# Mutating a minibinder against an L7Ae-like ribosomal protein

The target is the 50S ribosomal protein L7Ae-like protein from a Bacillota bacterium.

Target sequence: MAISGSECGTSLSVGTKQTKLAIEKGEAVKVFIAGDADAKLVEPIAELCRELGIPLVSVVSMRELGKACGIQVGAAAAAMVRK

Starting binder, the first reference: SMSLKERIFERAEAILEEMGGERLARAFRRLKEQAKKAGYDFDEEEDEFDEADEQVLRNILEEAVEEAGQEELKEEIWEEIMDEVRELQ

All structures and changes in binding described here are predicted by computation, not measured.

## Trial 1: Gln34Ala and Ile60Ala

The effect of Gln34Ala with Ile60Ala on predicted binding is strongly detrimental. In the reference, Gln34 on the binder's second helix lies against target Ile71 and Gln72, hydrogen bonding to both the backbone and side chain of Gln72. Binder Ile60, on the third helix, rests on target Val73. The variant has no reliable placement on the target. Both alanines remove material facing the same target loop, so either could be responsible.

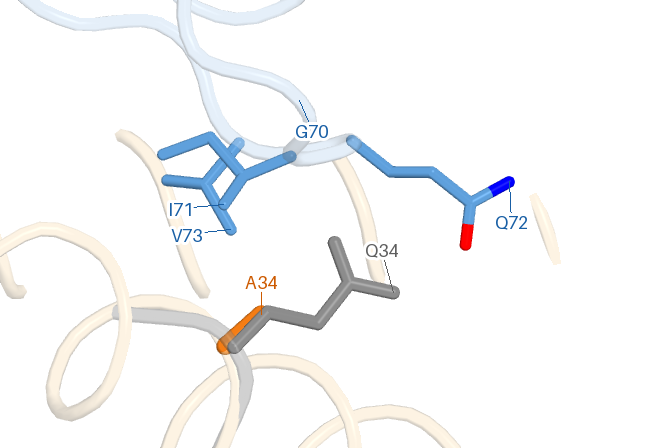
Gln34Ala overlaid on the reference pose near target Ile71, Gln72 and Val73, with the old side chain gray, the new one orange and target residues blue. Each close-up shows one of several predicted models, with close polar atoms joined by dashes; the discussion ignores those that don't recur across predictions.

## Trial 2: Gln34Trp

With Gln34Trp, the binder is predicted to hold the target far more loosely. No dependable complex emerges. Tryptophan offers more surface than glutamine but cannot reproduce an amide that both donates and accepts hydrogen bonds. Lost bonds to target Gln72, crowding by the ring, or both may explain the result.

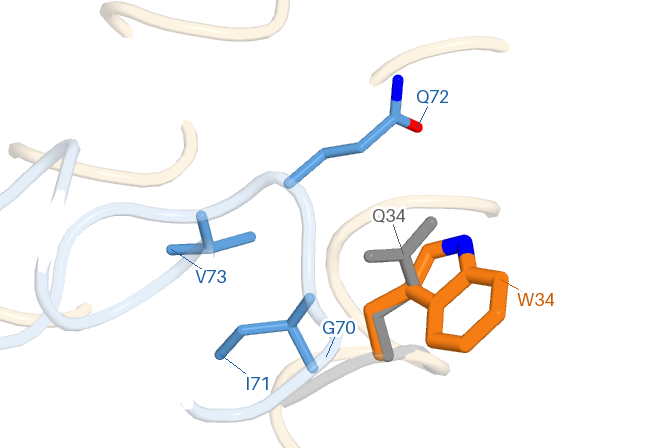
Gln34Trp overlaid on the reference pose beside target Ile71, Gln72 and Val73.

## Trial 3: Glu63Asp

For the Glu63Asp variant, the computed verdict is highly unfavorable. Binder Glu63, on the third helix, forms a salt bridge with target Arg63 and leans on target Gln72. Aspartate keeps the charge, yet the binding pose becomes uncertain. It is one methylene shorter and less suited to a helix, so reach or helix stability may matter here.

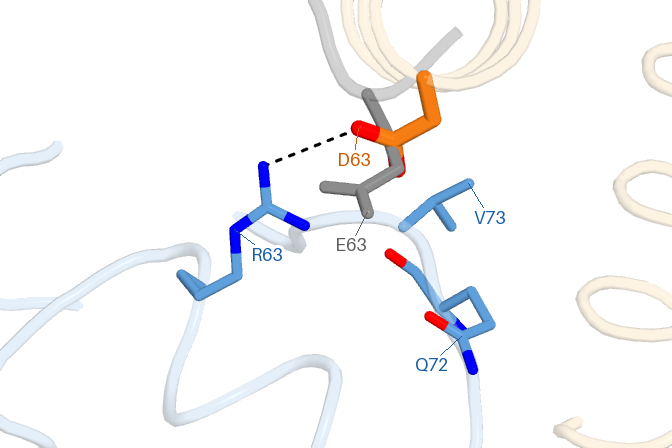
Glu63Asp with target Arg63, Gln72 and Val73.

## Trial 4: Asp41Glu and Glu67Asp

The modelled binding verdict for Asp41Glu with Glu67Asp is much worse. Binder Asp41, in the loop between the second and third helices, only grazes target Gln18, and binder Glu67 on the third helix only grazes target Gln72. Both mutations preserve charge, but the variant cannot be placed with confidence. Such faint contacts do not explain so large a loss.

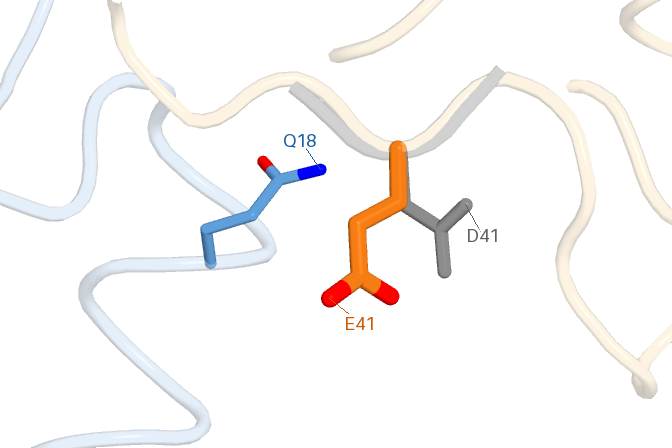
Asp41Glu overlaid on the reference pose near target Gln18.

## Trial 5: Ala38Trp

Introduce Ala38Trp and the result is a steep decline in predicted binding. Binder Ala38, at the end of the second helix, nestles against target Val14 and Ile71 and makes a backbone-to-backbone hydrogen bond with Val14. With tryptophan, the pose is unresolved. Where two backbones approach this closely, there is probably no room for an indole ring.

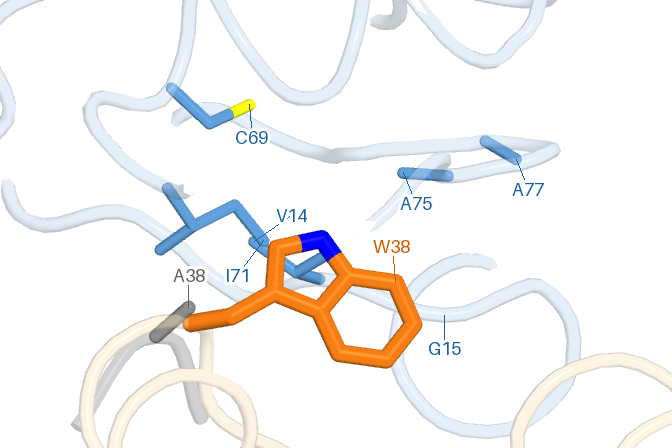
Ala38Trp overlaid on the reference pose among target Val14, Gly15, Ile71 and Ala75.

## Trial 6: Gln55His and Glu63Asp

When the binder is modified by Gln55His and Glu63Asp, its predicted affinity falls sharply. In the reference, Gln55 on the third helix lies across target Leu41 and Met62, and binder Glu63 pairs with target Arg63. The variant yields no trustworthy pose. Glu63Asp alone is enough to produce such a loss, so the trial says little about histidine on this nonpolar patch.

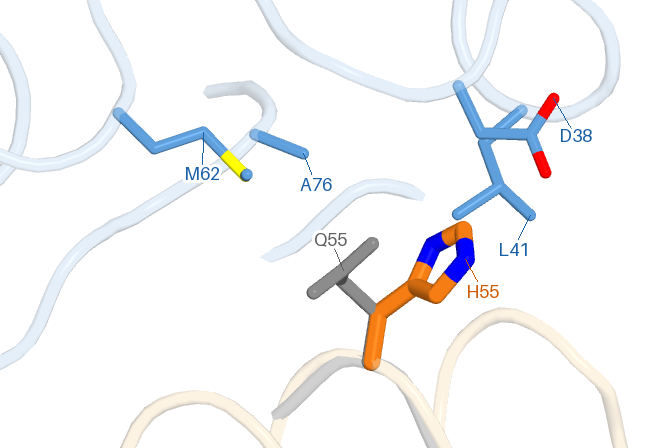
Gln55His overlaid on the reference pose near target Asp38, Leu41 and Met62.

## Trial 7: Asp50Glu and Asn59His

The expected effect of Asp50Glu with Asn59His on binding is severely detrimental. Asp50, in the binder's loop, forms a salt bridge with target Lys17. Asn59, on the third helix, sits against target Gly74 and hydrogen bonds to its backbone. The variant's position on the target is uncertain. A small amide suits the exposed backbone of a glycine and a ring may fit less well, but the longer acid could also be at fault.

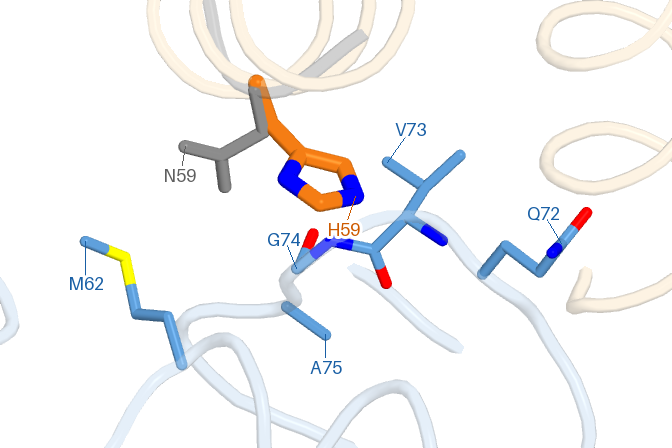
Asn59His overlaid on the reference pose near target Met62, Val73 and Gly74.

## Trial 8: Lys5Arg and Gln34Arg

With Lys5Arg and Gln34Arg, the binder is predicted to attach much more weakly. Lys5, on its first helix, lies near the like charge of target Lys17, and arginine retains that charge. At binder position 34, arginine replaces the amide bonded to target Gln72 with a longer group that only donates hydrogen bonds. No convincing pose results. Trial 2 makes position 34 the likelier cause, although this pair cannot establish it.

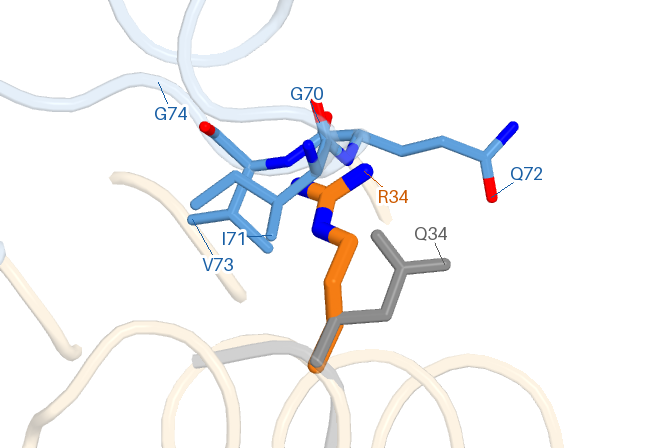
Gln34Arg overlaid on the reference pose beside target Ile71, Gln72 and Val73.

## Trial 9: Gln34Tyr

For the Gln34Tyr variant, the computed verdict is very unfavorable. As with tryptophan, the binder finds no well-defined position. Tyrosine's hydroxyl can hydrogen bond, but it sits at the far end of a rigid ring. The results so far suggest that target Gln72 needs a partner with glutamine's particular length and bonding pattern.

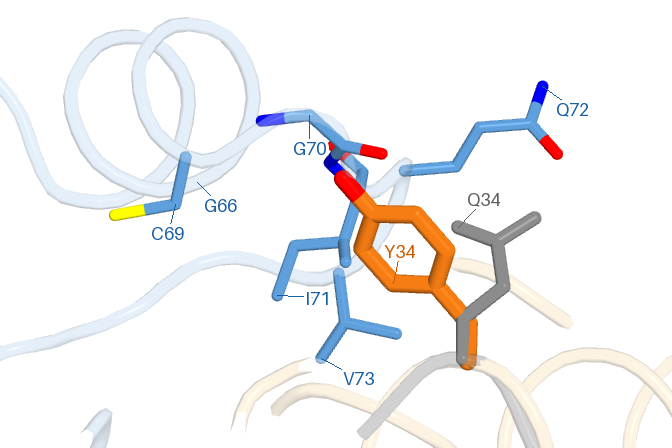
Gln34Tyr overlaid on the reference pose near target Gly70, Ile71 and Gln72.

## Trial 10: Glu51Leu and Glu63Asp

The modelled binding verdict for Glu51Leu with Glu63Asp is greatly worsened. Leucine cannot make the salt bridge that Glu51, early in the binder's third helix, forms with target Lys40, and aspartate again shortens the acid facing target Arg63. The complex is not reliably modelled. Because Glu63Asp is so damaging alone, the value of the Lys40 bridge remains unknown.

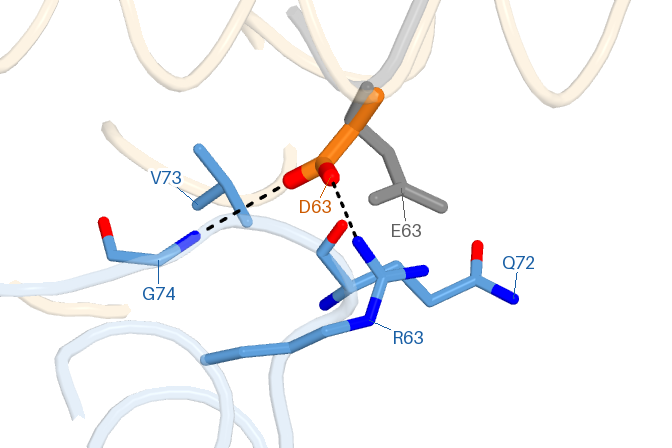
Glu63Asp with target Arg63, Gln72, Val73 and Gly74.

## Trial 11: Ala38Gly

Introduce Ala38Gly and predicted binding drops steeply. Glycine removes the methyl group that rests on target Val14 and Ile71, and its flexibility may loosen the helix end that hydrogen bonds to Val14. The pose is again uncertain. Taken with Ala38Trp, this suggests that the position needs a side chain, but only a small one.

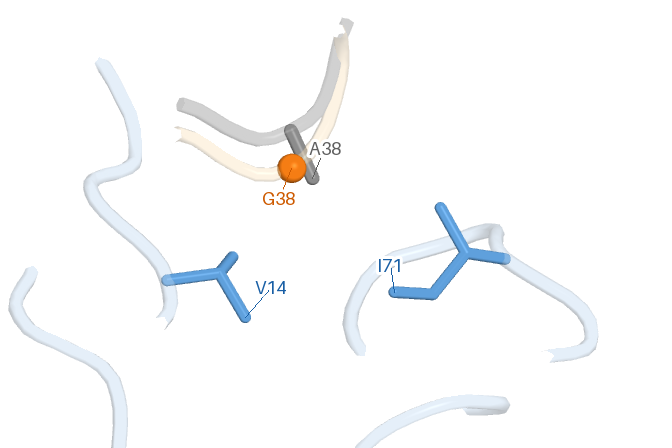
Ala38Gly overlaid on the reference pose beside target Val14 and Ile71.

## Trial 12: Lys5Leu and Gly39Asn

When the binder is modified by Lys5Leu and Gly39Asn, its predicted affinity rises. Leucine removes the positive charge near target Lys17 and makes no lasting target contact itself. In the binder's loop, Gly39 only brushes target Val14 and Gln18, whereas Asn39 settles against Gln18. Relief of repulsion, the added contact, or both could account for the gain. This variant replaces the starting binder as the reference.

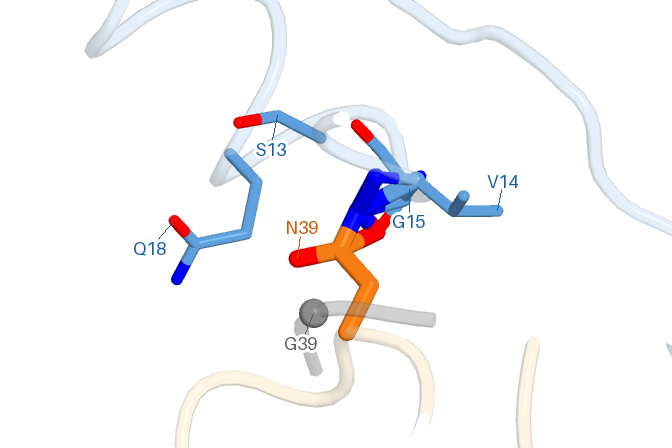
Gly39Asn with target Val14, Gly15 and Gln18.

## Trial 13: Glu51Thr and Ala52Phe

The effect of Glu51Thr with Ala52Phe on predicted binding is strongly detrimental. On the binder's third helix, threonine removes the charge paired with target Lys40, while phenylalanine puts a large ring where Ala52 sits against target Lys17. No credible pose is found. The lost salt bridge and crowding around Lys17 are both plausible causes.

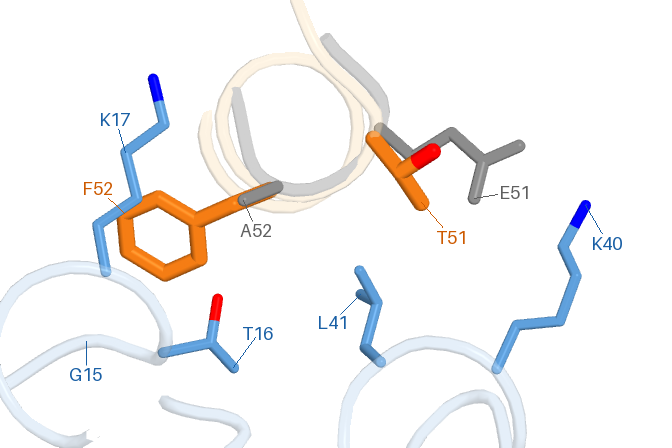
Ala52Phe and Glu51Thr overlaid on the reference pose near target Lys17, Lys40 and Leu41.

## Trial 14: Gln34Arg and Glu63Trp

With Gln34Arg and Glu63Trp, the binder is predicted to hold the target far more loosely. Binder Arg34 only skims target Gly70, Ile71 and Gln72, without glutamine's hydrogen bonds, and binder Arg30 also loses its bond to Gln72. Binder Glu63 makes just a glancing contact with Gln72 in the current reference, whereas Trp63 spreads over target Arg63, Gln72 and Val73. That extra surface apparently cannot offset the lost hydrogen bonds, although neither mutation is tested alone.

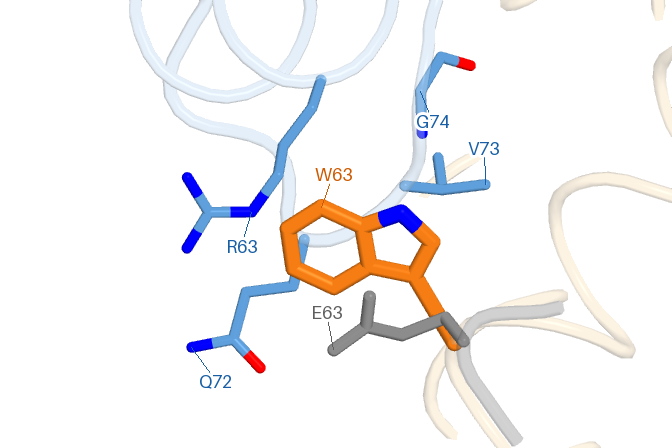
Glu63Trp with target Arg63, Gln72 and Val73.

## Trial 15: Asp53Glu and Glu66Asp

For the variant carrying Asp53Glu and Glu66Asp, the computed verdict is essentially neutral. Both positions are on the binder's third helix. Glu53 keeps the salt bridge to target Lys17 and also lies against it, while Asp66 keeps the bridge to target Arg63. Unless the two effects cancel, charge seems to matter more than length at these positions. Neither mutation is carried forward.

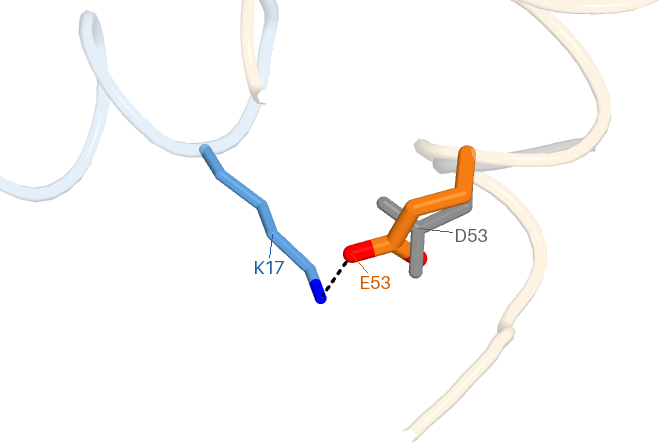
Asp53Glu with target Lys17.

## Trial 16: Glu67Gln

The modelled binding verdict for Glu67Gln is an improvement. In the current reference, binder Glu67 hydrogen bonds to target Gln72, while Gln67 makes only light contact with it, so the contacts do not explain the gain. One possibility is that a neutral side chain eases repulsion from the binder's nearby Glu63 and Glu66. The mutation joins Lys5Leu and Gly39Asn in the reference.

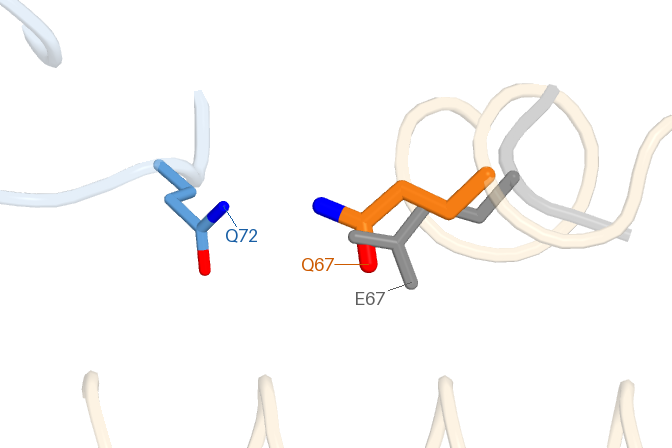
Glu67Gln with target Gln72.

## Trial 17: Ala35Val and Ile60Val

Introduce Ala35Val with Ile60Val and predicted binding improves. Ala35, on the binder's second helix, has no persistent target contact, but Val35 reaches target Val73. Binder Val60, though smaller than isoleucine, keeps its own contact with Val73. Enlarging one side chain and trimming the other may give this nonpolar residue a better-fitting pocket, but their separate contributions are unknown. Both mutations are kept.

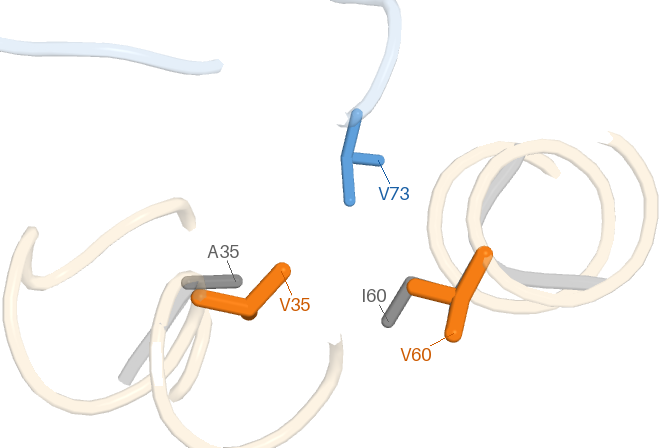
Ile60Val and Ala35Val with target Val73.

## The resulting design

The best design carries Lys5Leu, Ala35Val, Gly39Asn, Ile60Val and Glu67Gln. It is predicted to bind far better than the starting binder, with a confidently modelled interface.

Final binder: SMSLLERIFERAEAILEEMGGERLARAFRRLKEQVKKANYDFDEEEDEFDEADEQVLRNVLEEAVEQAGQEELKEEIWEEIMDEVRELQ

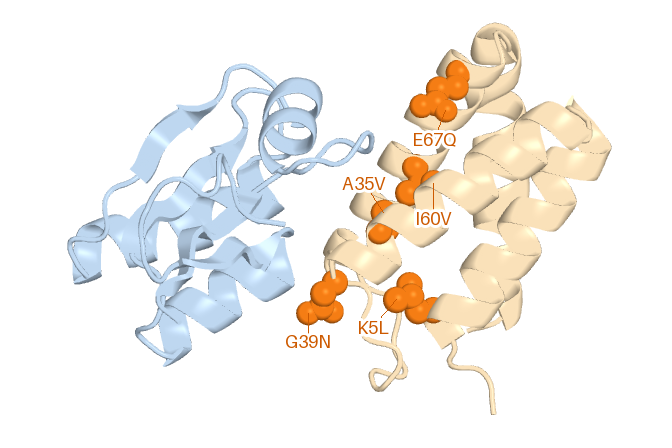
The whole final complex, with the target pale blue, the binder pale orange and the side chains that differ from the start as orange spheres.

## What this target wants from a binder

The predictions favor a close fit around the target loop from Ile71 to Gly74. Target Gln72 takes hydrogen bonds from binder Gln34 and Arg30, and every variant that replaces Gln34 fares much worse. Target Val73 suits medium-sized aliphatic side chains, here binder Leu31, Val35 and Val60, while the backbone of target Gly74 bonds to the small amide of binder Asn59.

The binder's loop also contributes in the final model. Its Tyr40 lies among target Val14, Gly15, Ile71 and Val73 to Ala75 and bonds to the Gly74 backbone, and its Asp41 bonds to the target backbone from Thr16 to Gln18. Binder Gln55 covers target Leu41 and Met62. None of these three is tested alone. Binder Ala38 and Asn39 are no longer among the main contacts, although alanine at 38 is strongly preferred to glycine or tryptophan in the starting design.

Around this core, the models favor acids facing the target's positive charges: binder Glu46, Asp50 and Asp53 at target Lys17, binder Glu51 at target Lys40, and binder Glu63 and Glu66 at target Arg63. Either acid appears acceptable at binder positions 53 and 66, and position 67 does better as neutral glutamine.

The changes to avoid, by these predictions, are aromatic rings at binder position 34, glycine or a bulky ring at 38, and aspartate at 63. Paired trials also suggest caution with large rings at 52 and 59 and with a positive charge near target Lys17.